User: A phenylalanine on the target's edge strand sits at the heart of this site, beside a helix and a loop. The target is a JAB domain-containing protein from the TACK group, and the binder is a 66-residue miniprotein.

Target: MKLMEIAFPRDLFEGLLQLAKDNHPHEIFLLLRGRMEKMTAYVEEFIFPIGTTFGLGFSGFSPYSLPLDPSIIGSVHSHPSGLPRPSIQDLHSFFGVIMVIVAYPYDLTSTAAYHKSGRMLKIRVI

Starting binder: RRVKARFRFLLDGELVERTPVEEFDSLSEALRVARRRLRRRGAAYLTLRPDPDGIFDITVFLPPRR

The two are predicted to dock like this:
């Protein structure tokens, strides 16, 4: 089956948007832990790597600080510029299977999710 | 928006410290407090998970023993 959507617990999604707002105009970056069921990736928790929590972009992330773990399904970062589309750099640095971008003004309609194949995924808040 | 969170500290997969549920002015503040404790202990990373009771679990993973 092909992955078609990513589902966030409401508290986590609302928290993500608020974290992005609180750090604007600095980029935030975090990893997604979750599980795949049928065509849906269910986000279960956020992982904040050392050095990247609230003011560093993806370039501050060091994969050496995390164990290999198949439950790490992707990443989230913010775009203070307001465009929730991957840059060329984002595509070259694509981590995991899913990339979520939250863009200014940091609401659902300014959030997009992408599979590593380039296909957009639907976002569901549960 | 105010949030409730509790901190859990793991070393080599074992819980070594746990705080009671506390209130914070924001999730950003709760994470800032967690990051300060991470820095003091040389921590590797932290995670954020919601609890069904509307409480965030913030887990701090301490570096492995050498």
């Amino acid at each position: 089956m092909k992955l078609m959507e990513i589902a966030f617990p409401r508290d986590l999604f609302e928290g993500l948007l608020q974290l992005a707002k609180d750090n604007h105009p600095h980029e935030i970056f975090l990893l997604l832990r979750g599980r795949m069921e049928k065509m849906t990736a269910y986000v279960e928790e956020f992982i904040f790597p050392i050095g990247t929590t609230f003011g560093l972009g993806f370039s501050g992330f060091s994969p050496y600080s995390l164990p290999l773990d198949p439950s790490i399904i992707g990443s989230v970062h913010s775009h203070p510029s307001g465009l929730p589309r991957p840059s060329i750099q984002d595509l070259h640095s694509f981590f995991g299977v899913i990339m979520v971008i939250v863009a200014y003004p940091y609401d659902l309609t300014s959030t997009a999710a992408y599979h590593k194949s380039g296909r957009m995924l639907k976002i569901r808040v549960i | 928006r105010r949030v409730k969170a509790r901190f859990r500290f793991l070393l080599d997969g074992e819980l070594v410290e746990r705080t009671p549920v506390e209130e914070f002015d924001s999730l950003s503040e709760a994470l800032r407090v967690a990051r300060r404790r991470l820095r003091r202990r040389g921590a590797a990373y932290l995670t954020l998970r919601p609890d069904p009771d509307g409480i965030f679990d913030i887990t701090v993973f301490l570096p492995p023993r050498r």

How do they meet?

Reply: Binder strand 4 pairs with that edge through backbone hydrogen bonds to target Phe46, Phe48 and Ile50. Binder helix 1 lies against target Leu19, Asp22 and Phe54. All structures and outcomes here are computed, not measured. Each mutant builds on the working design, the best binder so far.

User: Would Ser26 to Val, Thr47 to Trp and Arg49 to Asp make binding weaker or stronger?

Reply: Much weaker, by prediction, with no reliable pose. Thr47 and Arg49 originally engage target Glu45 through a hydrogen bond and a salt bridge. Aspartate would plausibly repel that glutamate. The starting design stays.

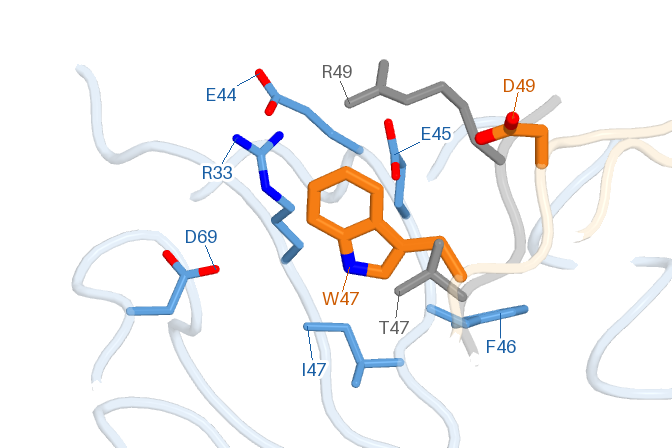
Thr47 to Trp and Arg49 to Asp near target Glu45 and Ile47, with old side chains gray, new ones orange and target residues blue. The close-ups each come from a single predicted structure, whose polar contacts are dashed; the text goes by what most predictions agree on, which may be fewer bonds.

User: What would you expect from Leu31 to Gln, Tyr45 to Ser and Leu48 to Tyr?

Reply: Expect far weaker binding; the model cannot place this mutant confidently. Leu31 and Leu48 normally flank target Phe48, while Tyr45 covers target Ile47, Pro49 and Leu66. Polar replacements probably suit these greasy surfaces poorly.

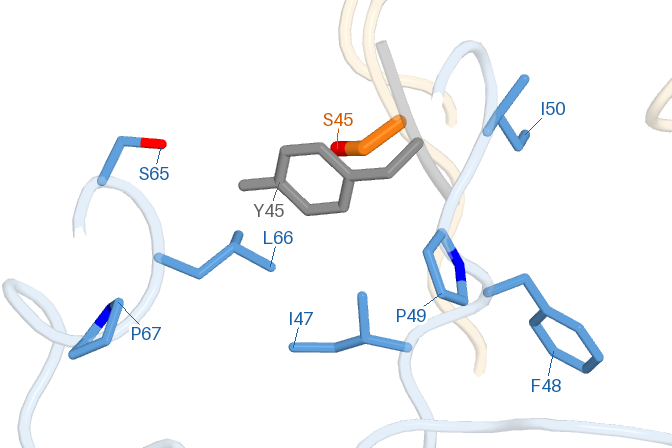
Tyr45 to Ser near target Ile47, Pro49 and Leu66.

User: Do Leu27 to Glu, Leu31 to Trp and Leu46 to Ile improve binding, or are they a liability?

Reply: They are a serious predicted liability, again leaving the pose uncertain. Glutamate brings charge to where Leu27 meets target Gly15 and Leu19. The other two mutations may crowd target Phe48.

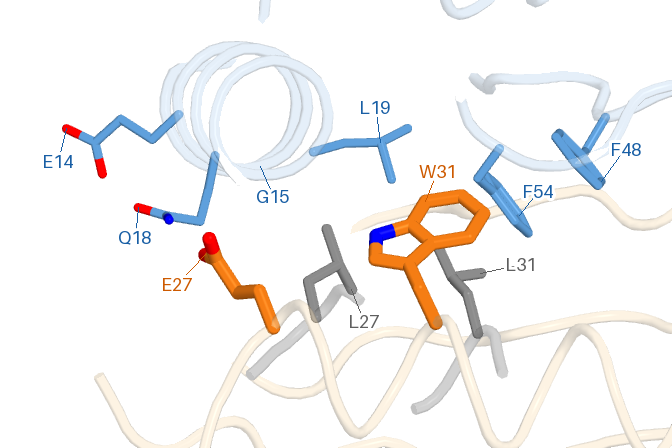
Leu31 to Trp and Leu27 to Glu near target Gly15, Leu19, Phe48 and Phe54.

User: What is your verdict on Ser28 to Thr, Leu46 to Val and Phe56 to Trp?

Reply: Neutral; predicted binding is about flat, so the starting design stays. Thr28 preserves the hydrogen bond to target Asp22. Val46 keeps its backbone bond to target Phe48 but stops packing against it, while Trp56 trades target Asp11 for Leu12 and Gly15. Gains and losses may cancel.

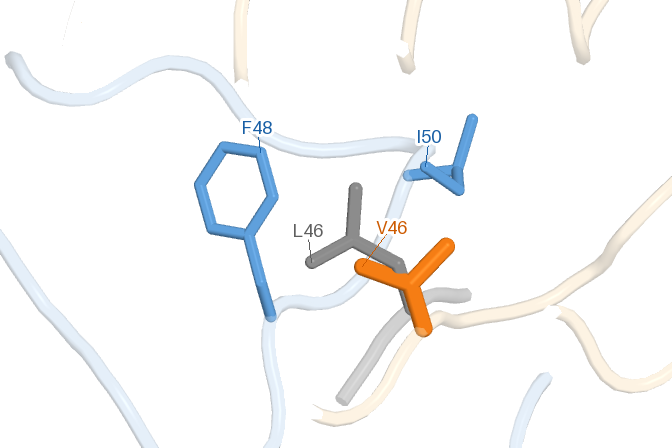
Leu46 to Val near target Phe48 and Ile50.

User: Weaker or stronger with Ala34 to Leu, Gly42 to Arg and Pro63 to Leu?

Reply: Much stronger, the predictions say, and this becomes the working design. The contacts do not explain it. None of these positions steadily touches the target before or after, and binder Leu27 and Thr47 actually lose contacts. A steadier binder fold is one possibility.

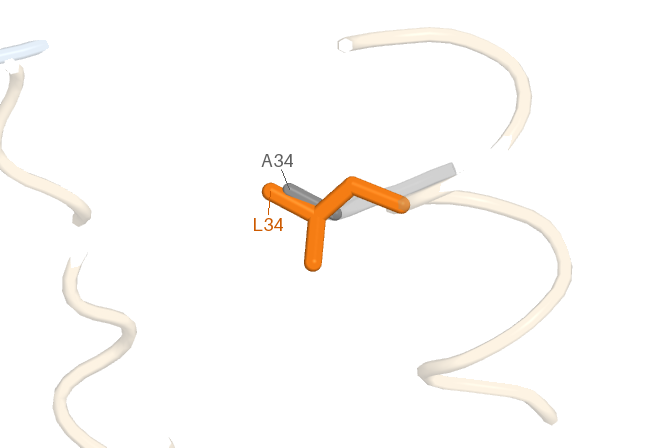
Ala34 to Leu, with no target residue near enough to draw.

User: What should I expect from Arg35 to Trp, Ala43 to Asn and Leu46 to Trp?

Reply: Expect weaker binding, so these are dropped. Position 35 shifts from target Phe54 to Thr53, Trp46 adds target Thr52, and position 43 still only grazes the target. Binder Ala44 loses its backbone bond to target Ile50, suggesting that the added bulk loosens the strand pairing.

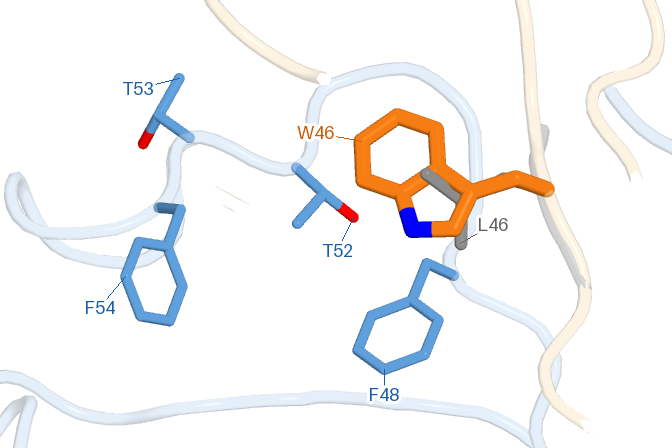
Leu46 to Trp near target Phe48, Thr52 and Phe54.

User: Do Leu46 to Val, Arg49 to Ile and Pro50 to Phe help or hurt?

Reply: They are predicted to hurt badly. Val46 retains target Phe48 here and adds Phe58, while Phe50 adds target Asp11 to the proline's contact with Leu12. Ile49 still touches target Glu45 but cannot form the salt bridge, the likeliest cost.

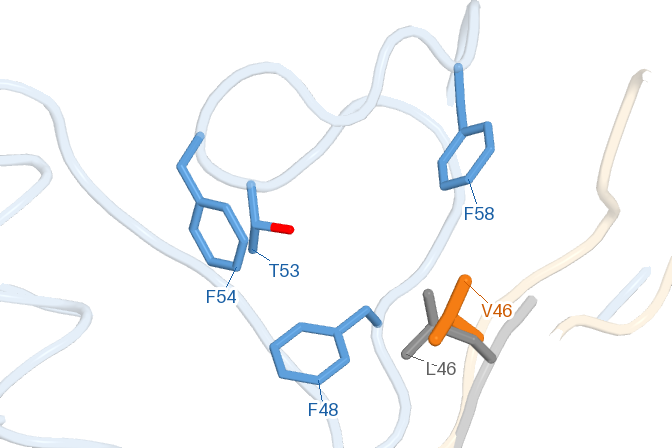
Leu46 to Val near target Phe48 and Phe58.

User: How do you judge Arg1 to Tyr, Leu48 to Tyr and Gly54 to Asn?

Reply: Very unfavourable; computed binding drops sharply. Tyr48 adds packing on target Leu12 and Phe46, but binder Leu27 leaves target Gly15. Position 1 stays clear of the target, and position 54 still skims its Asp11. Tyrosine may be too large or polar for this pocket, or the fold may need that glycine.

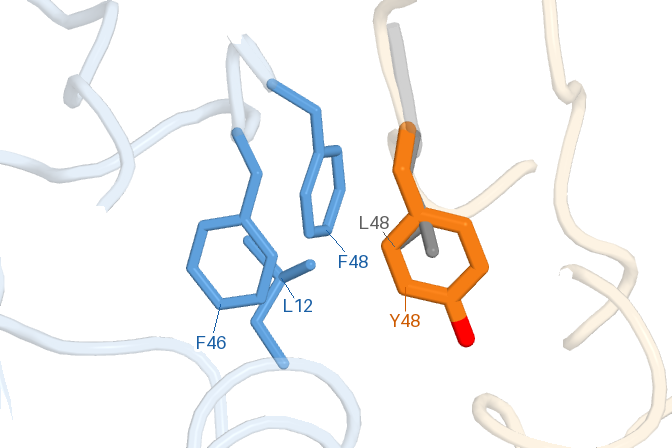
Leu48 to Tyr near target Leu12, Phe46 and Phe48.

User: Would Arg35 to Leu, Thr47 to Trp and Arg49 to His weaken or strengthen binding?

Reply: Weaken it greatly, most likely, and no dependable pose emerges. Arg35 normally rests on target Phe54, and the other two on target Glu45. Histidine is shorter than arginine and mostly uncharged, so it probably cannot replace the salt bridge.

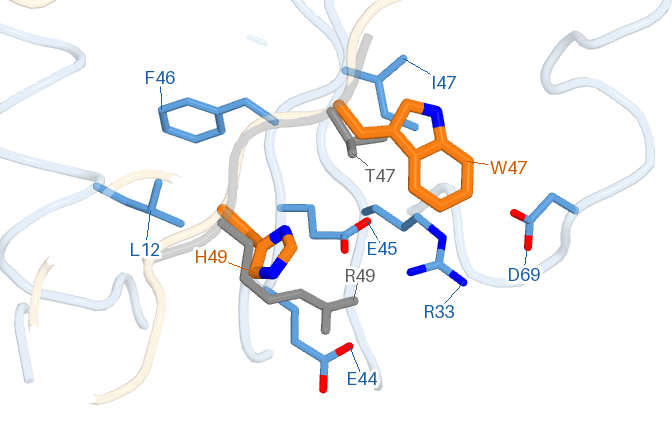
Thr47 to Trp and Arg49 to His near target Glu45 and Ile47.

User: What would Arg1 to Thr, Ser26 to Asn and Pro50 to Asn do?

Reply: Expect weaker binding. Thr1 makes no steady contact, Asn26 merely brushes target Gln18 and Asp22, and Asn50 adds target Asp11 while keeping Leu12. Binder Arg35 even gains a hydrogen bond, so the contacts leave the decline unexplained.

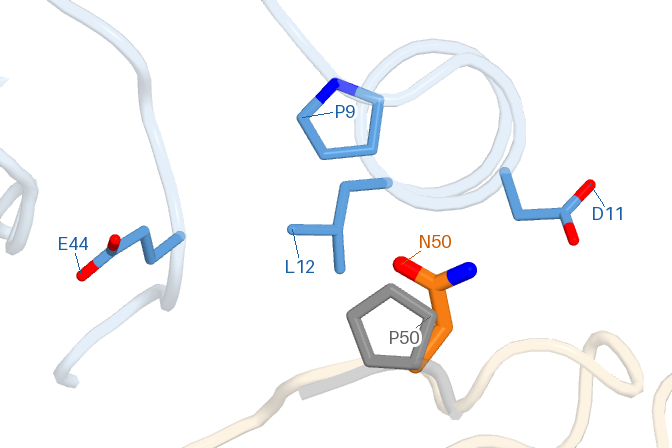
Pro50 to Asn near target Pro9, Asp11 and Leu12.

User: Are Leu27 to Asp, Leu48 to Ala and Phe56 to Tyr an improvement or a liability?

Reply: A major liability, as modelled. Asp27 moves from target Gly15 to Gln18, and Ala48 keeps its backbone bond but no longer reaches target Phe48. Tyr56 gains a hydrogen bond to the backbone of target Asp11, apparently too little to offset the lost hydrophobic packing.

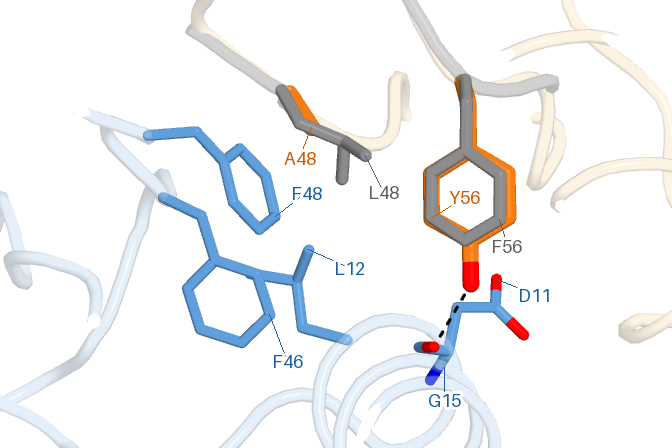
Leu48 to Ala and Phe56 to Tyr near target Asp11, Leu12 and Phe48.

User: Your verdict on Ala43 to Arg, Leu48 to Val and Arg49 to Trp?

Reply: Strongly unfavourable for predicted binding, with no trustworthy pose. Ala43 hardly touches the target to begin with. Valine shortens the side chain facing target Phe48, and tryptophan removes the charge paired with target Glu45. Either could be costly.

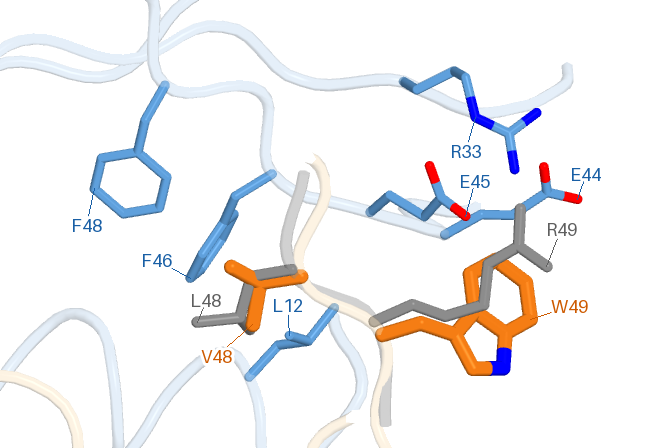
Leu48 to Val and Arg49 to Trp near target Glu45, Phe46 and Phe48.

User: Weaker or stronger with Phe7 to Leu, Leu31 to Phe and Pro50 to Val?

Reply: Stronger, most likely, and all three join the working design. Phe31 keeps target Leu19 and Phe54 and also reaches Phe48, plausibly fitting well between the aromatic rings. Val50 swaps target Leu12 for Asp11, while position 7 stays off the interface. Binder Leu27 also regains target Leu19. No mutation can be credited alone.

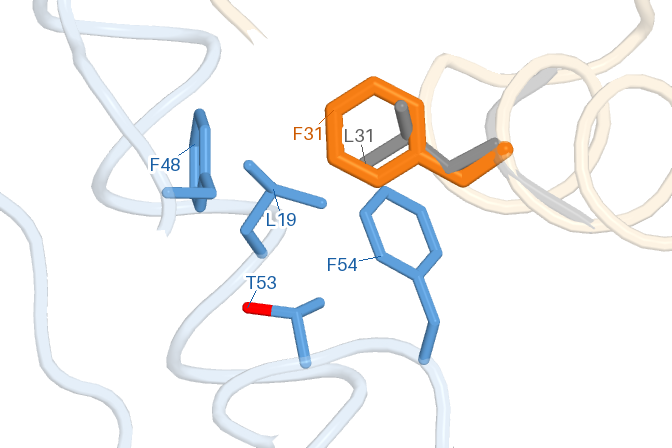
Leu31 to Phe near target Leu19, Phe48 and Phe54.

User: What do you expect of Ala43 to Lys, Ala44 to Val and Tyr45 to Asp?

Reply: Expect much weaker binding. Lys43 and Val44 only graze target Ile50, and the backbone bond from position 44 disappears. Asp45 keeps target Ile47 but gives up Leu66 and Pro67, which the tyrosine ring covers. This end of the strand seems to lose its grip.

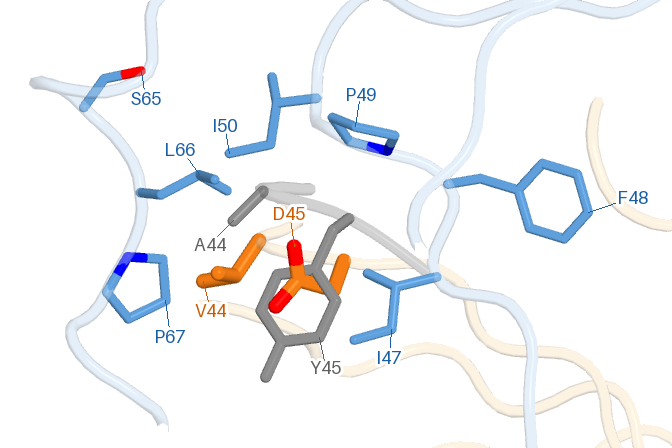
Tyr45 to Asp and Ala44 to Val near target Ile47, Ile50, Leu66 and Pro67.

User: Do Ser28 to Glu, Phe31 to Tyr and Arg35 to Ser help or hurt?

Reply: They hurt considerably in the predictions. Glu28 replaces a hydrogen bond to target Asp22 with a nearby like charge. Ser35 loses arginine's bond to the backbone of target Phe54 and its packing on Leu56. Tyr31 keeps the same neighbours, so the other two mutations look more suspect.

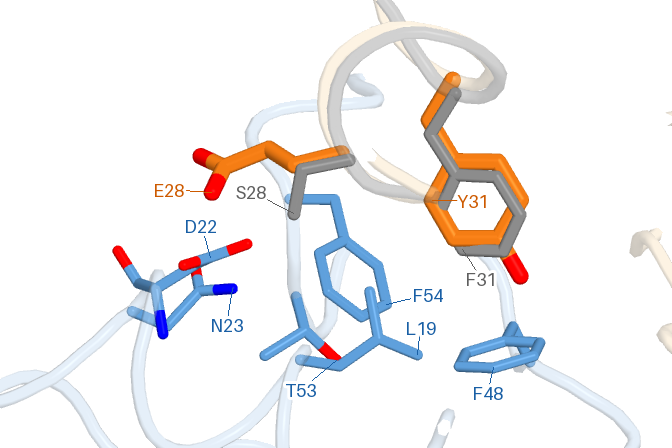
Phe31 to Tyr and Ser28 to Glu near target Leu19, Asp22, Phe48 and Phe54.

User: How would you judge Leu27 to Phe, Ala43 to Glu and Arg49 to Tyr?

Reply: Unfavourable; predicted binding falls steeply. Phe27 retains target Gly15 and Leu19, but Glu43 loosens the contact with target Ile50. Tyr49 touches target Glu45 without a salt bridge, probably an important loss.

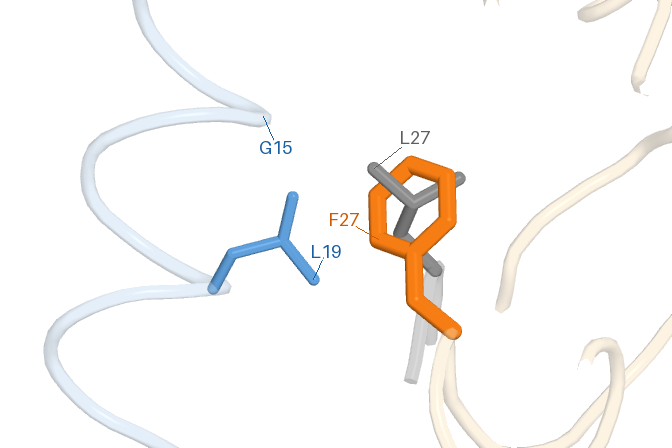
Leu27 to Phe near target Gly15 and Leu19.

User: Which design comes out best?

Reply: The one carrying Phe7 to Leu, Leu31 to Phe, Ala34 to Leu, Gly42 to Arg, Pro50 to Val and Pro63 to Leu. It is predicted to bind far better than the start, with a confidently modelled interface.

Final binder: RRVKARLRFLLDGELVERTPVEEFDSLSEAFRVLRRRLRRRRAAYLTLRVDPDGIFDITVFLLPRR

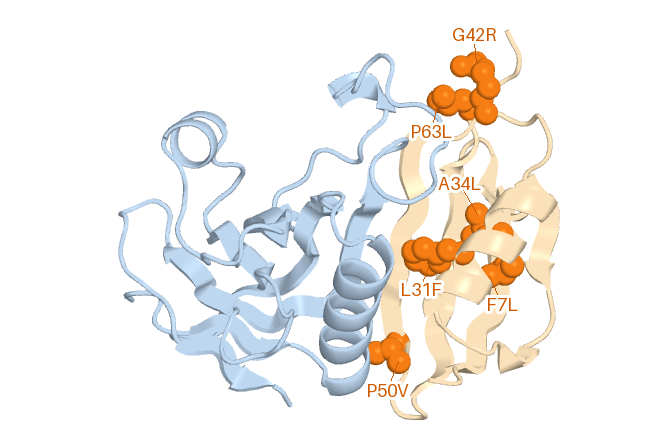
The final complex, with the target pale blue, the binder pale orange and the mutated side chains as orange spheres.

User: So what does this target want from a binder?

Reply: The predictions favor a strand paired with the target's edge through the backbones of binder Ala44, Leu46 and Leu48. The two leucines pack on target Phe48, aromatic Tyr45 covers target Ile47, Leu66 and Pro67, and positive Arg49 meets target Glu45. Every mutant replacing Tyr45, Leu48 or Arg49 fares far worse, though always with other mutations present.

On the binder's helix, they favor hydrophobic Leu27 against target Gly15 and Leu19, and Phe31 among target Leu19, Phe48 and Phe54. Position 28 suits a small hydroxyl side chain for target Asp22, and Arg35 reaches the target's Phe54 loop. Positions away from the interface can matter too.

They disfavor acidic residues facing target Asp22 or Glu45, polar replacements on the hydrophobic patches, and bulk that disturbs the strand pairing.